The target is a DUF2141 domain-containing protein from Iodidimonas gelatinilytica.

Target sequence: MSLFCKVLAMTLMTAVALPATANAGAPIEARIVDLPSDDGNVFIMLCTREAYEKNIRDCMRAKIAPSGRSATHVFEDVAPGEYIIQAIHDANGNGKMDSKWYGKPKEAYGMSTNPEPRIGRPKFDDGVFQHGEEMQTFELVMRGGKRK

Starting nanobody, numbered sequentially along the chain: QVQLQESGGGLVQAGGSLRLSCAASGGTSRIYAMGWFRQAPGKEREFVAASNWRSGRTYYADSVRGRFTISRDNAKNTVYLEMNSLKPEDTAVYYCAATEFYLSTVTLTDLWDFWGQGTQVTVSS

Folding the sequences together gives this model.
Amino acid sequence: MSLFCKVLAMTLMTAVALPATANAGAPIEARIVDLPSDDGNVFIMLCTREAYEKNIRDCMRAKIAPSGRSATHVFEDVAPGEYIIQAIHDANGNGKMDSKWYGKPKEAYGMSTNPEPRIGRPKFDDGVFQHGEEMQTFELVMRGGKRK
Amino acid sequence: QVQLQESGGGLVQAGGSLRLSCAASGGTSRIYAMGWFRQAPGKEREFVAASNWRSGRTYYADSVRGRFTISRDNAKNTVYLEMNSLKPEDTAVYYCAATEFYLSTVTLTDLWDFWGQGTQVTVSS
Repeated sequence: MSLFCKVLAMTLMTAVALPATANAGAPIEARIVDLPSDDGNVFIMLCTREAYEKNIRDCMRAKIAPSGRSATHVFEDVAPGEYIIQAIHDANGNGKMDSKWYGKPKEAYGMSTNPEPRIGRPKFDDGVFQHGEEMQTFELVMRGGKRK
Repeated sequence: QVQLQESGGGLVQAGGSLRLSCAASGGTSRIYAMGWFRQAPGKEREFVAASNWRSGRTYYADSVRGRFTISRDNAKNTVYLEMNSLKPEDTAVYYCAATEFYLSTVTLTDLWDFWGQGTQVTVSS
């Protein structure tokens, strides 16, 4: 019984551990908390600077049905780079096909890094973060909206 | 704005097959997923099947799993529903739906953005 067979089998098993993960980009988890209610939907978007500044319809976007006044979404296969996460609580469920969300102070809103609120459309740099090759998790604390 | 046109409905005997088509037009580059719902007389619209355009992942209602197949032709911006082993309880108006968003729950009608006019499928006993 050869010692080389045991070593070869062990080496081959470990060598194939993560090639697909390295090429696919790492996920980003967005955890939305402190929603005013479980009504309607939470829109969550993950944007590069270019998408945020040119057309938010080019962002990665999700609609999440809330539960427990929270919502969670995982953006898969996110390439390294600079990003912002934003969330809007559409409590009345009227749909958000329109890119002018920032003019509606009655809806609860959150952004990565949880910066201080400001007047007007939040700037990309207010919530910017770096994404590398490892999974990240962001908690967005929602502000505003009609609360009970 | 995205517009959806269904075709391929009709009358078929139980045990038979039909293929539905849904062609998307009008700004389709941002479509994330497409799917099929159905509504029988006097019932609420219910989920049938969906296909994620990025991953190719498919979803089926339990009542149709193994009998129906959803597929997509990317070049034509068209989704298909191949319906085999049809039963009288499959009789309904079938609606195509599309969204530009990831949906946490593909079965919830209210989350889908765009809808077709519907095509009638009738399965006789």

The structures and binding effects described here all come from computation, and none has been measured.

## Candidate 1: position 102

Glutamate in place of Tyr102, in the binder's CDR3 loop, is predicted to be beneficial. Both residues form backbone hydrogen bonds with target Arg61 and Lys63 and rest against Ala62 and His73. Glutamate trades contact with target Ile64 for Phe75 and adds a hydrogen bond to His73, which suggests that a polar acceptor suits this spot. Binder Arg30 also gains a hydrogen bond to the backbone of target Arg57. This candidate becomes the running best.

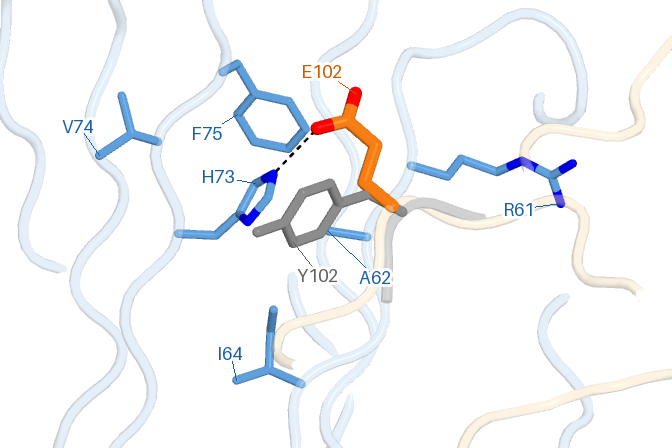
Glutamate (orange) in place of Tyr102 (gray), with target residues in blue, including Arg61, Ile64, His73 and Phe75. Each close-up shows one of several predicted models, with close polar atoms joined by dashes; a bond that most other predictions lack is treated as absent in the text.

## Candidate 2: positions 101, 102 and 110

Isoleucine in place of Phe101, glutamine in place of Glu102 and glycine in place of Asp110 are together predicted to be severely damaging. In the running best, Phe101 nestles against target Phe43, Arg61, Ala62 and Lys63, Glu102 bonds to target His73, and Asp110 only grazes target Asn41. The variant cannot be placed reliably on the target, and no single change can be blamed.

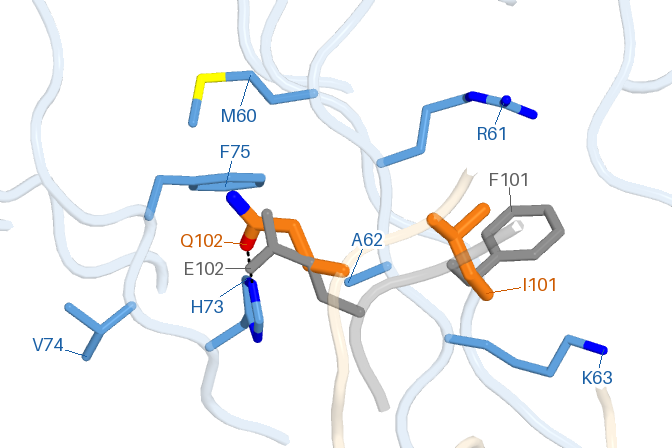
Isoleucine in place of Phe101 and glutamine in place of Glu102, near target Arg61, Lys63 and His73.

## Candidate 3: position 30

In CDR1, serine in place of Arg30 is predicted to be deleterious. Despite lying near the like-charged target Arg57, the arginine leans on that residue, bonds to its backbone and forms a salt bridge with target Asp58. Serine merely brushes target Arg57, and binder Glu100 loses its salt bridge to target Arg61. Arginine's reach and charge seem to outweigh the repulsion here.

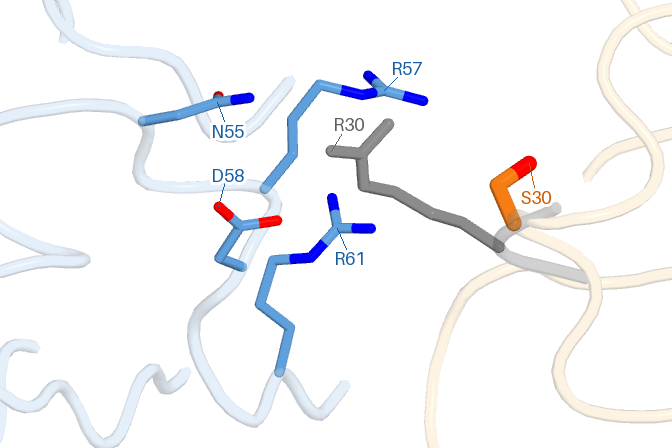
Serine in place of Arg30, beside target Arg57, Asp58 and Arg61.

## Candidate 4: position 101

Glycine in place of Phe101 is predicted to be strongly deleterious. It removes the ring that lies against target Phe43 and the stretch from Arg61 to Lys63, and no dependable bound arrangement emerges. Because this change comes alone, it points to Phe101 as an anchor, although glycine may also make the loop too flexible.

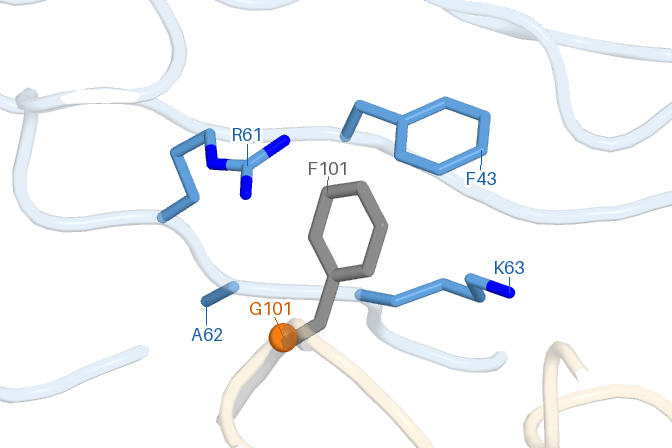
Glycine in place of Phe101, overlaid on the earlier pose with target Phe43, Arg61, Ala62 and Lys63.

## Candidate 5: positions 30 and 103

Pairing glutamine in place of Arg30 with alanine in place of Leu103 is predicted to be very damaging. Glutamine lacks the charge for the salt bridge with target Asp58, while the leucine has only marginal contact with target Lys63 to lose. The modelled complex is too uncertain to show what either new residue does.

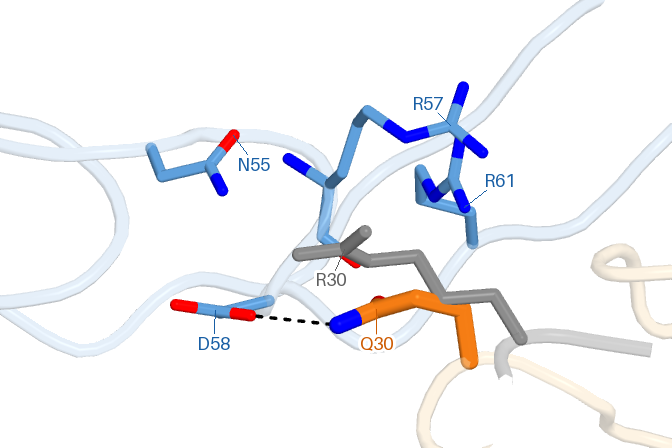
Glutamine in place of Arg30, near target Arg57 and Asp58.

## Candidate 6: positions 30, 100 and 104

This candidate has serine in place of Arg30, aspartate in place of Glu100 and aspartate in place of Ser104, and is predicted to be strongly deleterious. Without a trustworthy pose, only the old contacts offer clues. Beyond the loss of Arg30, a shorter acid at 100 may fail to reach target Arg57 and Arg61, and a charge at 104 may sit poorly against target Ile64.

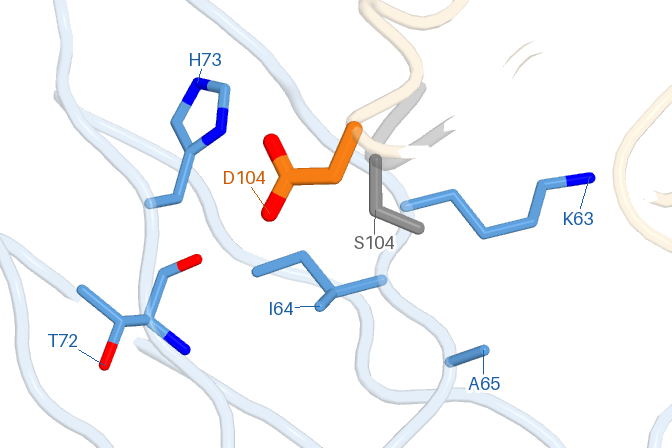
Aspartate in place of Ser104, among target Lys63, Ile64, Ala65 and His73.

## Candidate 7: positions 102 and 111

Phenylalanine in place of Glu102, with isoleucine in place of Leu111, is predicted to be damaging. Phenylalanine restores the original tyrosine's contacts and gives up the hydrogen bond to target His73, while binder Phe101 shifts its contact from target Phe43 to Met97. Isoleucine keeps leucine's hold on target Lys63 and also meets Asn41. The result fits a preference for glutamate at 102, though either change could contribute.

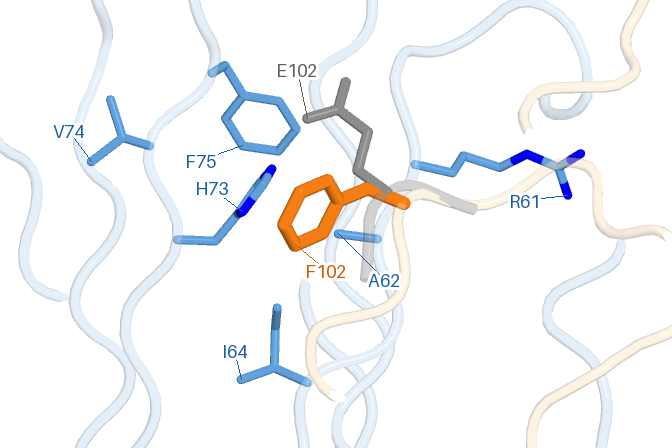
Phenylalanine in place of Glu102, with target Ala62, Ile64, His73 and Phe75.

## Candidate 8: positions 33 and 55

Glutamate in place of Ala33 and histidine in place of Ser55 are jointly predicted to be highly advantageous. Position 33 has no lasting target contact before or after. In CDR2, however, histidine reaches target Glu76 and Asp77, where serine had no stable partner. Binder Arg54 now lies against target Met60 and bonds to the Glu76 backbone, and binder Tyr32 bonds to the backbone of target Cys59.

In exchange, binder Arg30 loses its bonds to target Arg57 and Asp58, and binder Glu100 its salt bridge to target Arg57. Engaging CDR2 plausibly explains the gain, but neither change is tested alone. Both enter the running best.

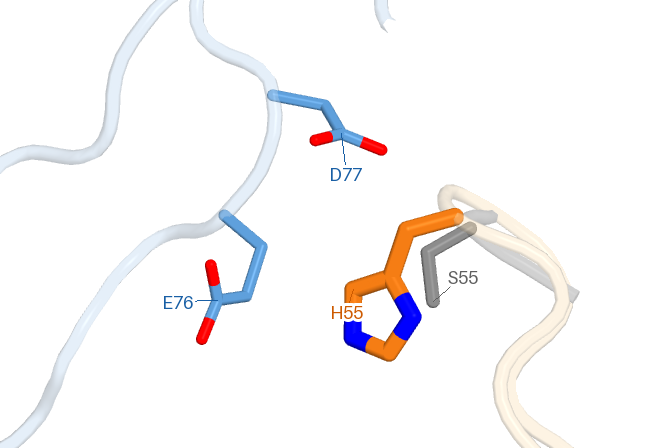
Histidine in place of Ser55 beside target Glu76 and Asp77, with the old binder overlaid on the new pose.

## Candidate 9: positions 30 and 108

The combination of serine in place of Arg30 and threonine in place of Leu108 is predicted to be deleterious. Arg30 has no persistent contact in the running best, and serine only skims target Arg57 and Arg61. Threonine loses leucine's faint touch on target Ala65. These small differences do not explain the outcome.

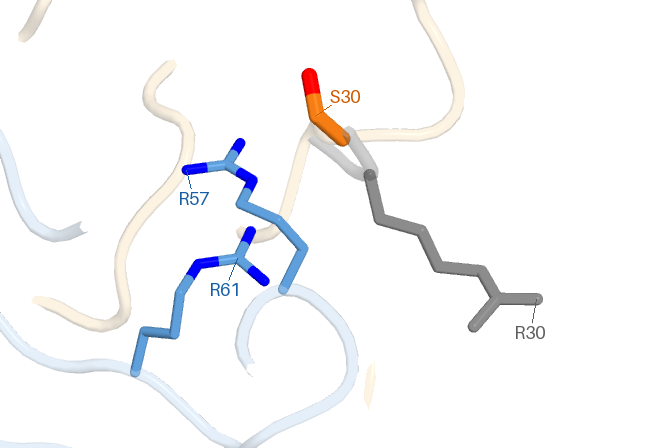
Serine in place of Arg30, near target Arg57 and Arg61.

## Candidate 10: positions 29, 30 and 53

Glutamine in place of Ser29, serine in place of Arg30 and leucine in place of Trp53 are predicted to be severely damaging as a set. Positions 29 and 53 make no regular target contact either way, and Ser30 gains a hydrogen bond to target Arg57. The cost may be indirect: binder Arg54 lets go of target Met60 and the backbones of Glu76 and Asp77.

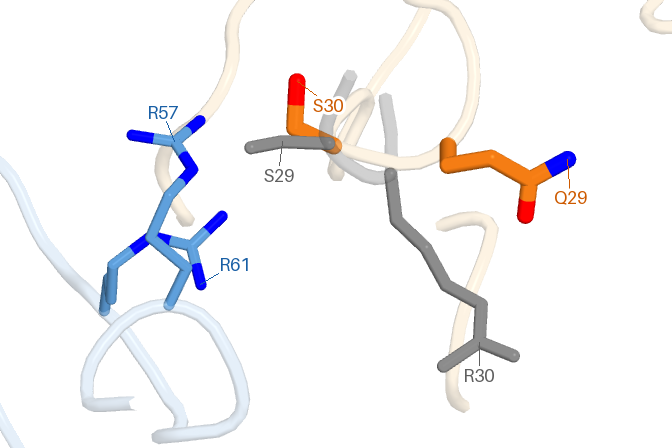
Glutamine in place of Ser29 and serine in place of Arg30, with target Arg57 and Arg61.

## Candidate 11: positions 32, 53 and 108

Asparagine in place of Tyr32, leucine in place of Trp53 and threonine in place of Leu108 are together predicted to be beneficial. None of the new residues contacts the target consistently, and the tyrosine's bond to target Cys59 disappears. Binder Ser104, however, gains hydrogen bonds to target His73 and the Thr72 backbone, so the loops may settle differently.

All three changes join the running best. Two of them appeared in candidates 9 and 10, a reminder that a combination's outcome need not apply to each member.

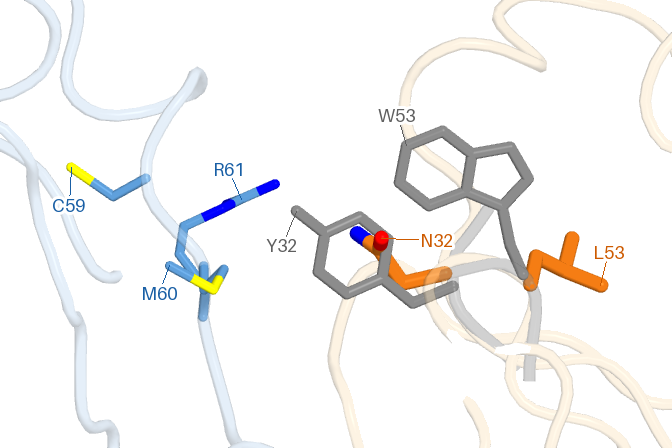
Asparagine in place of Tyr32 and leucine in place of Trp53, with target Cys59, Met60 and Arg61.

## Candidate 12: position 54

Histidine in place of Arg54 is predicted to be strongly deleterious. Arginine lies along target Met60 and hydrogen-bonds to the backbones of Glu76 and Asp77, whereas histidine holds none of these. Binder His55 and binder Arg57 also lose their contacts with target Asp77. The shorter, mostly uncharged ring probably cannot replace a long hydrogen-bond donor that steadies CDR2 on this acidic patch.

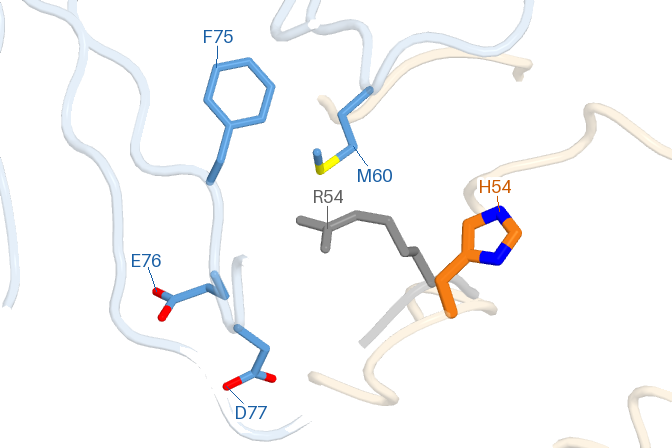
Histidine in place of Arg54, with target Met60, Glu76 and Asp77.

## Candidate 13: positions 101, 102 and 104

Introducing aspartate in place of Phe101, glutamine in place of Glu102 and threonine in place of Ser104 is predicted to be very damaging. The old residues cover target Phe43, Arg61 through Ile64, Thr72 and His73, and the new ones yield no credible complex. Exchanging the anchoring ring for a small acid is a likely cause, given candidate 4, but is not isolated here.

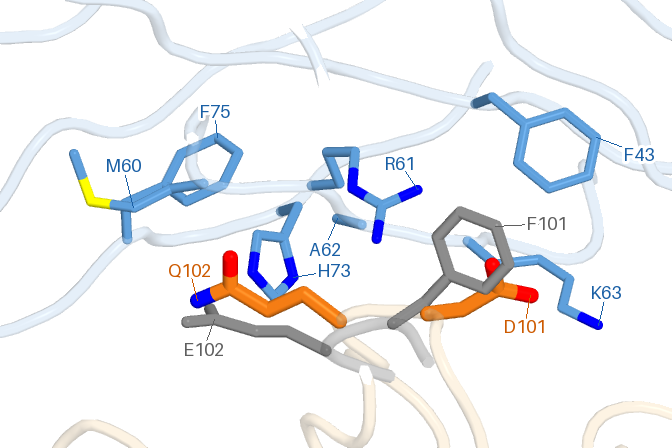
Aspartate in place of Phe101 and glutamine in place of Glu102, overlaid on the earlier pose near target Phe43, Lys63 and His73.

## Candidate 14: position 111

Valine in place of Leu111 is predicted to be deleterious. The backbone hydrogen bond to target Lys63 survives, but leucine's packing against Lys63 and Ala65 does not. Valine is also hydrophobic, yet appears too short to span the gap.

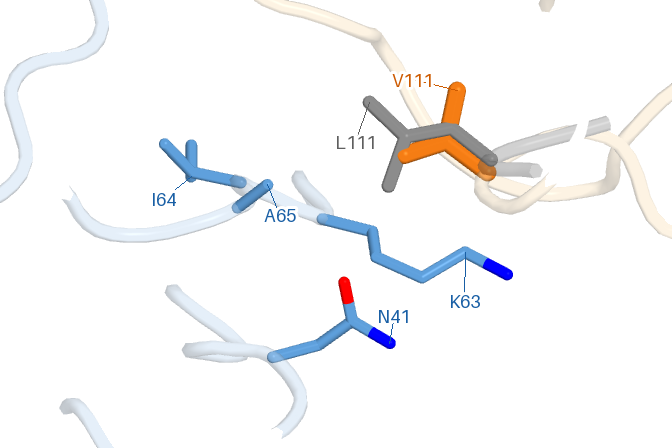
Valine in place of Leu111, near target Lys63 and Ala65.

## Candidate 15: positions 101 and 111

Tyrosine in place of Phe101, alongside serine in place of Leu111, is predicted to be damaging. Tyrosine keeps the same target neighbours as phenylalanine, while serine, like valine, retains only the backbone bond to target Lys63. Binder Ser104 swaps its bonds to target Thr72 and His73 for a backbone bond with Lys63. Lost packing at 111 could account for the result, leaving tyrosine's own effect unresolved.

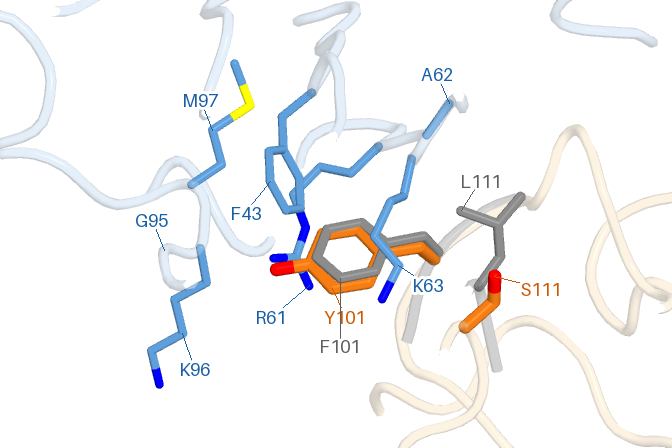
Tyrosine in place of Phe101 and serine in place of Leu111, with target Phe43, Lys63 and Met97.

## Candidate 16: positions 102 and 104

Glutamine in place of Glu102 plus glycine in place of Ser104 is predicted to be strongly deleterious. Glutamine preserves glutamate's hydrogen bonds and also touches target Phe75. Glycine forms a backbone bond with target Lys63 but abandons Ile64, Thr72 and His73, and CDR2 loses packing against target Met60, Glu76 and Asp77. The missing serine side chain, the missing charge at 102, or both may be responsible.

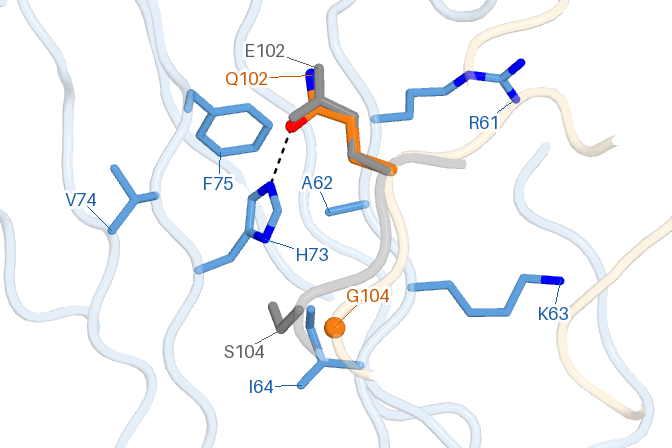
Glutamine in place of Glu102 and glycine in place of Ser104, with target Lys63, Ile64, His73 and Phe75.

## What this target wants from a binder

The best design overall is candidate 11, predicted to bind far better than the starting nanobody. It carries Glu102 from candidate 1, Glu33 and His55 from candidate 8, and its own Asn32, Leu53 and Thr108.

Final sequence: QVQLQESGGGLVQAGGSLRLSCAASGGTSRINEMGWFRQAPGKEREFVAASNLRHGRTYYADSVRGRFTISRDNAKNTVYLEMNSLKPEDTAVYYCAATEFELSTVTTTDLWDFWGQGTQVTVSS

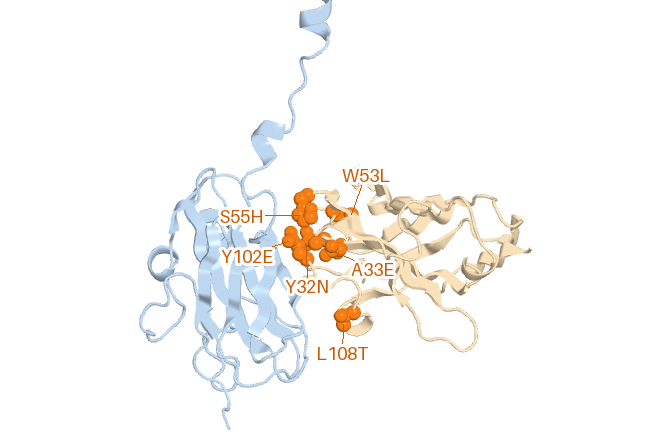
The final complex, with the target pale blue, the binder pale orange and side chains that differ from the start as orange spheres.

The predictions favor a CDR3 that pairs its backbone with the target strand at Arg61 and Lys63. Along this loop they favor an aromatic ring at 101 against target Phe43, glutamate at 102 bonding to target His73, and a small hydroxyl side chain at 104 beside target Ile64, Thr72 and His73. Leucine at 111 supplies the reach to cover target Lys63 and Ala65. Binder Asp113 forms a salt bridge with that lysine, although it is never varied.

They also favor a second foothold in CDR2, with Arg54, His55 and the binder's own Arg57 meeting the acidic target residues Glu76 and Asp77, and Arg54 also resting on target Met60. In CDR1, arginine at 30 is preferred to serine, despite its modest final contact with target Arg57.

The changes to avoid, on these predictions, are removing the ring at 101, shortening the side chains at 30, 54 or 111, and giving up Glu102 and Ser104 together.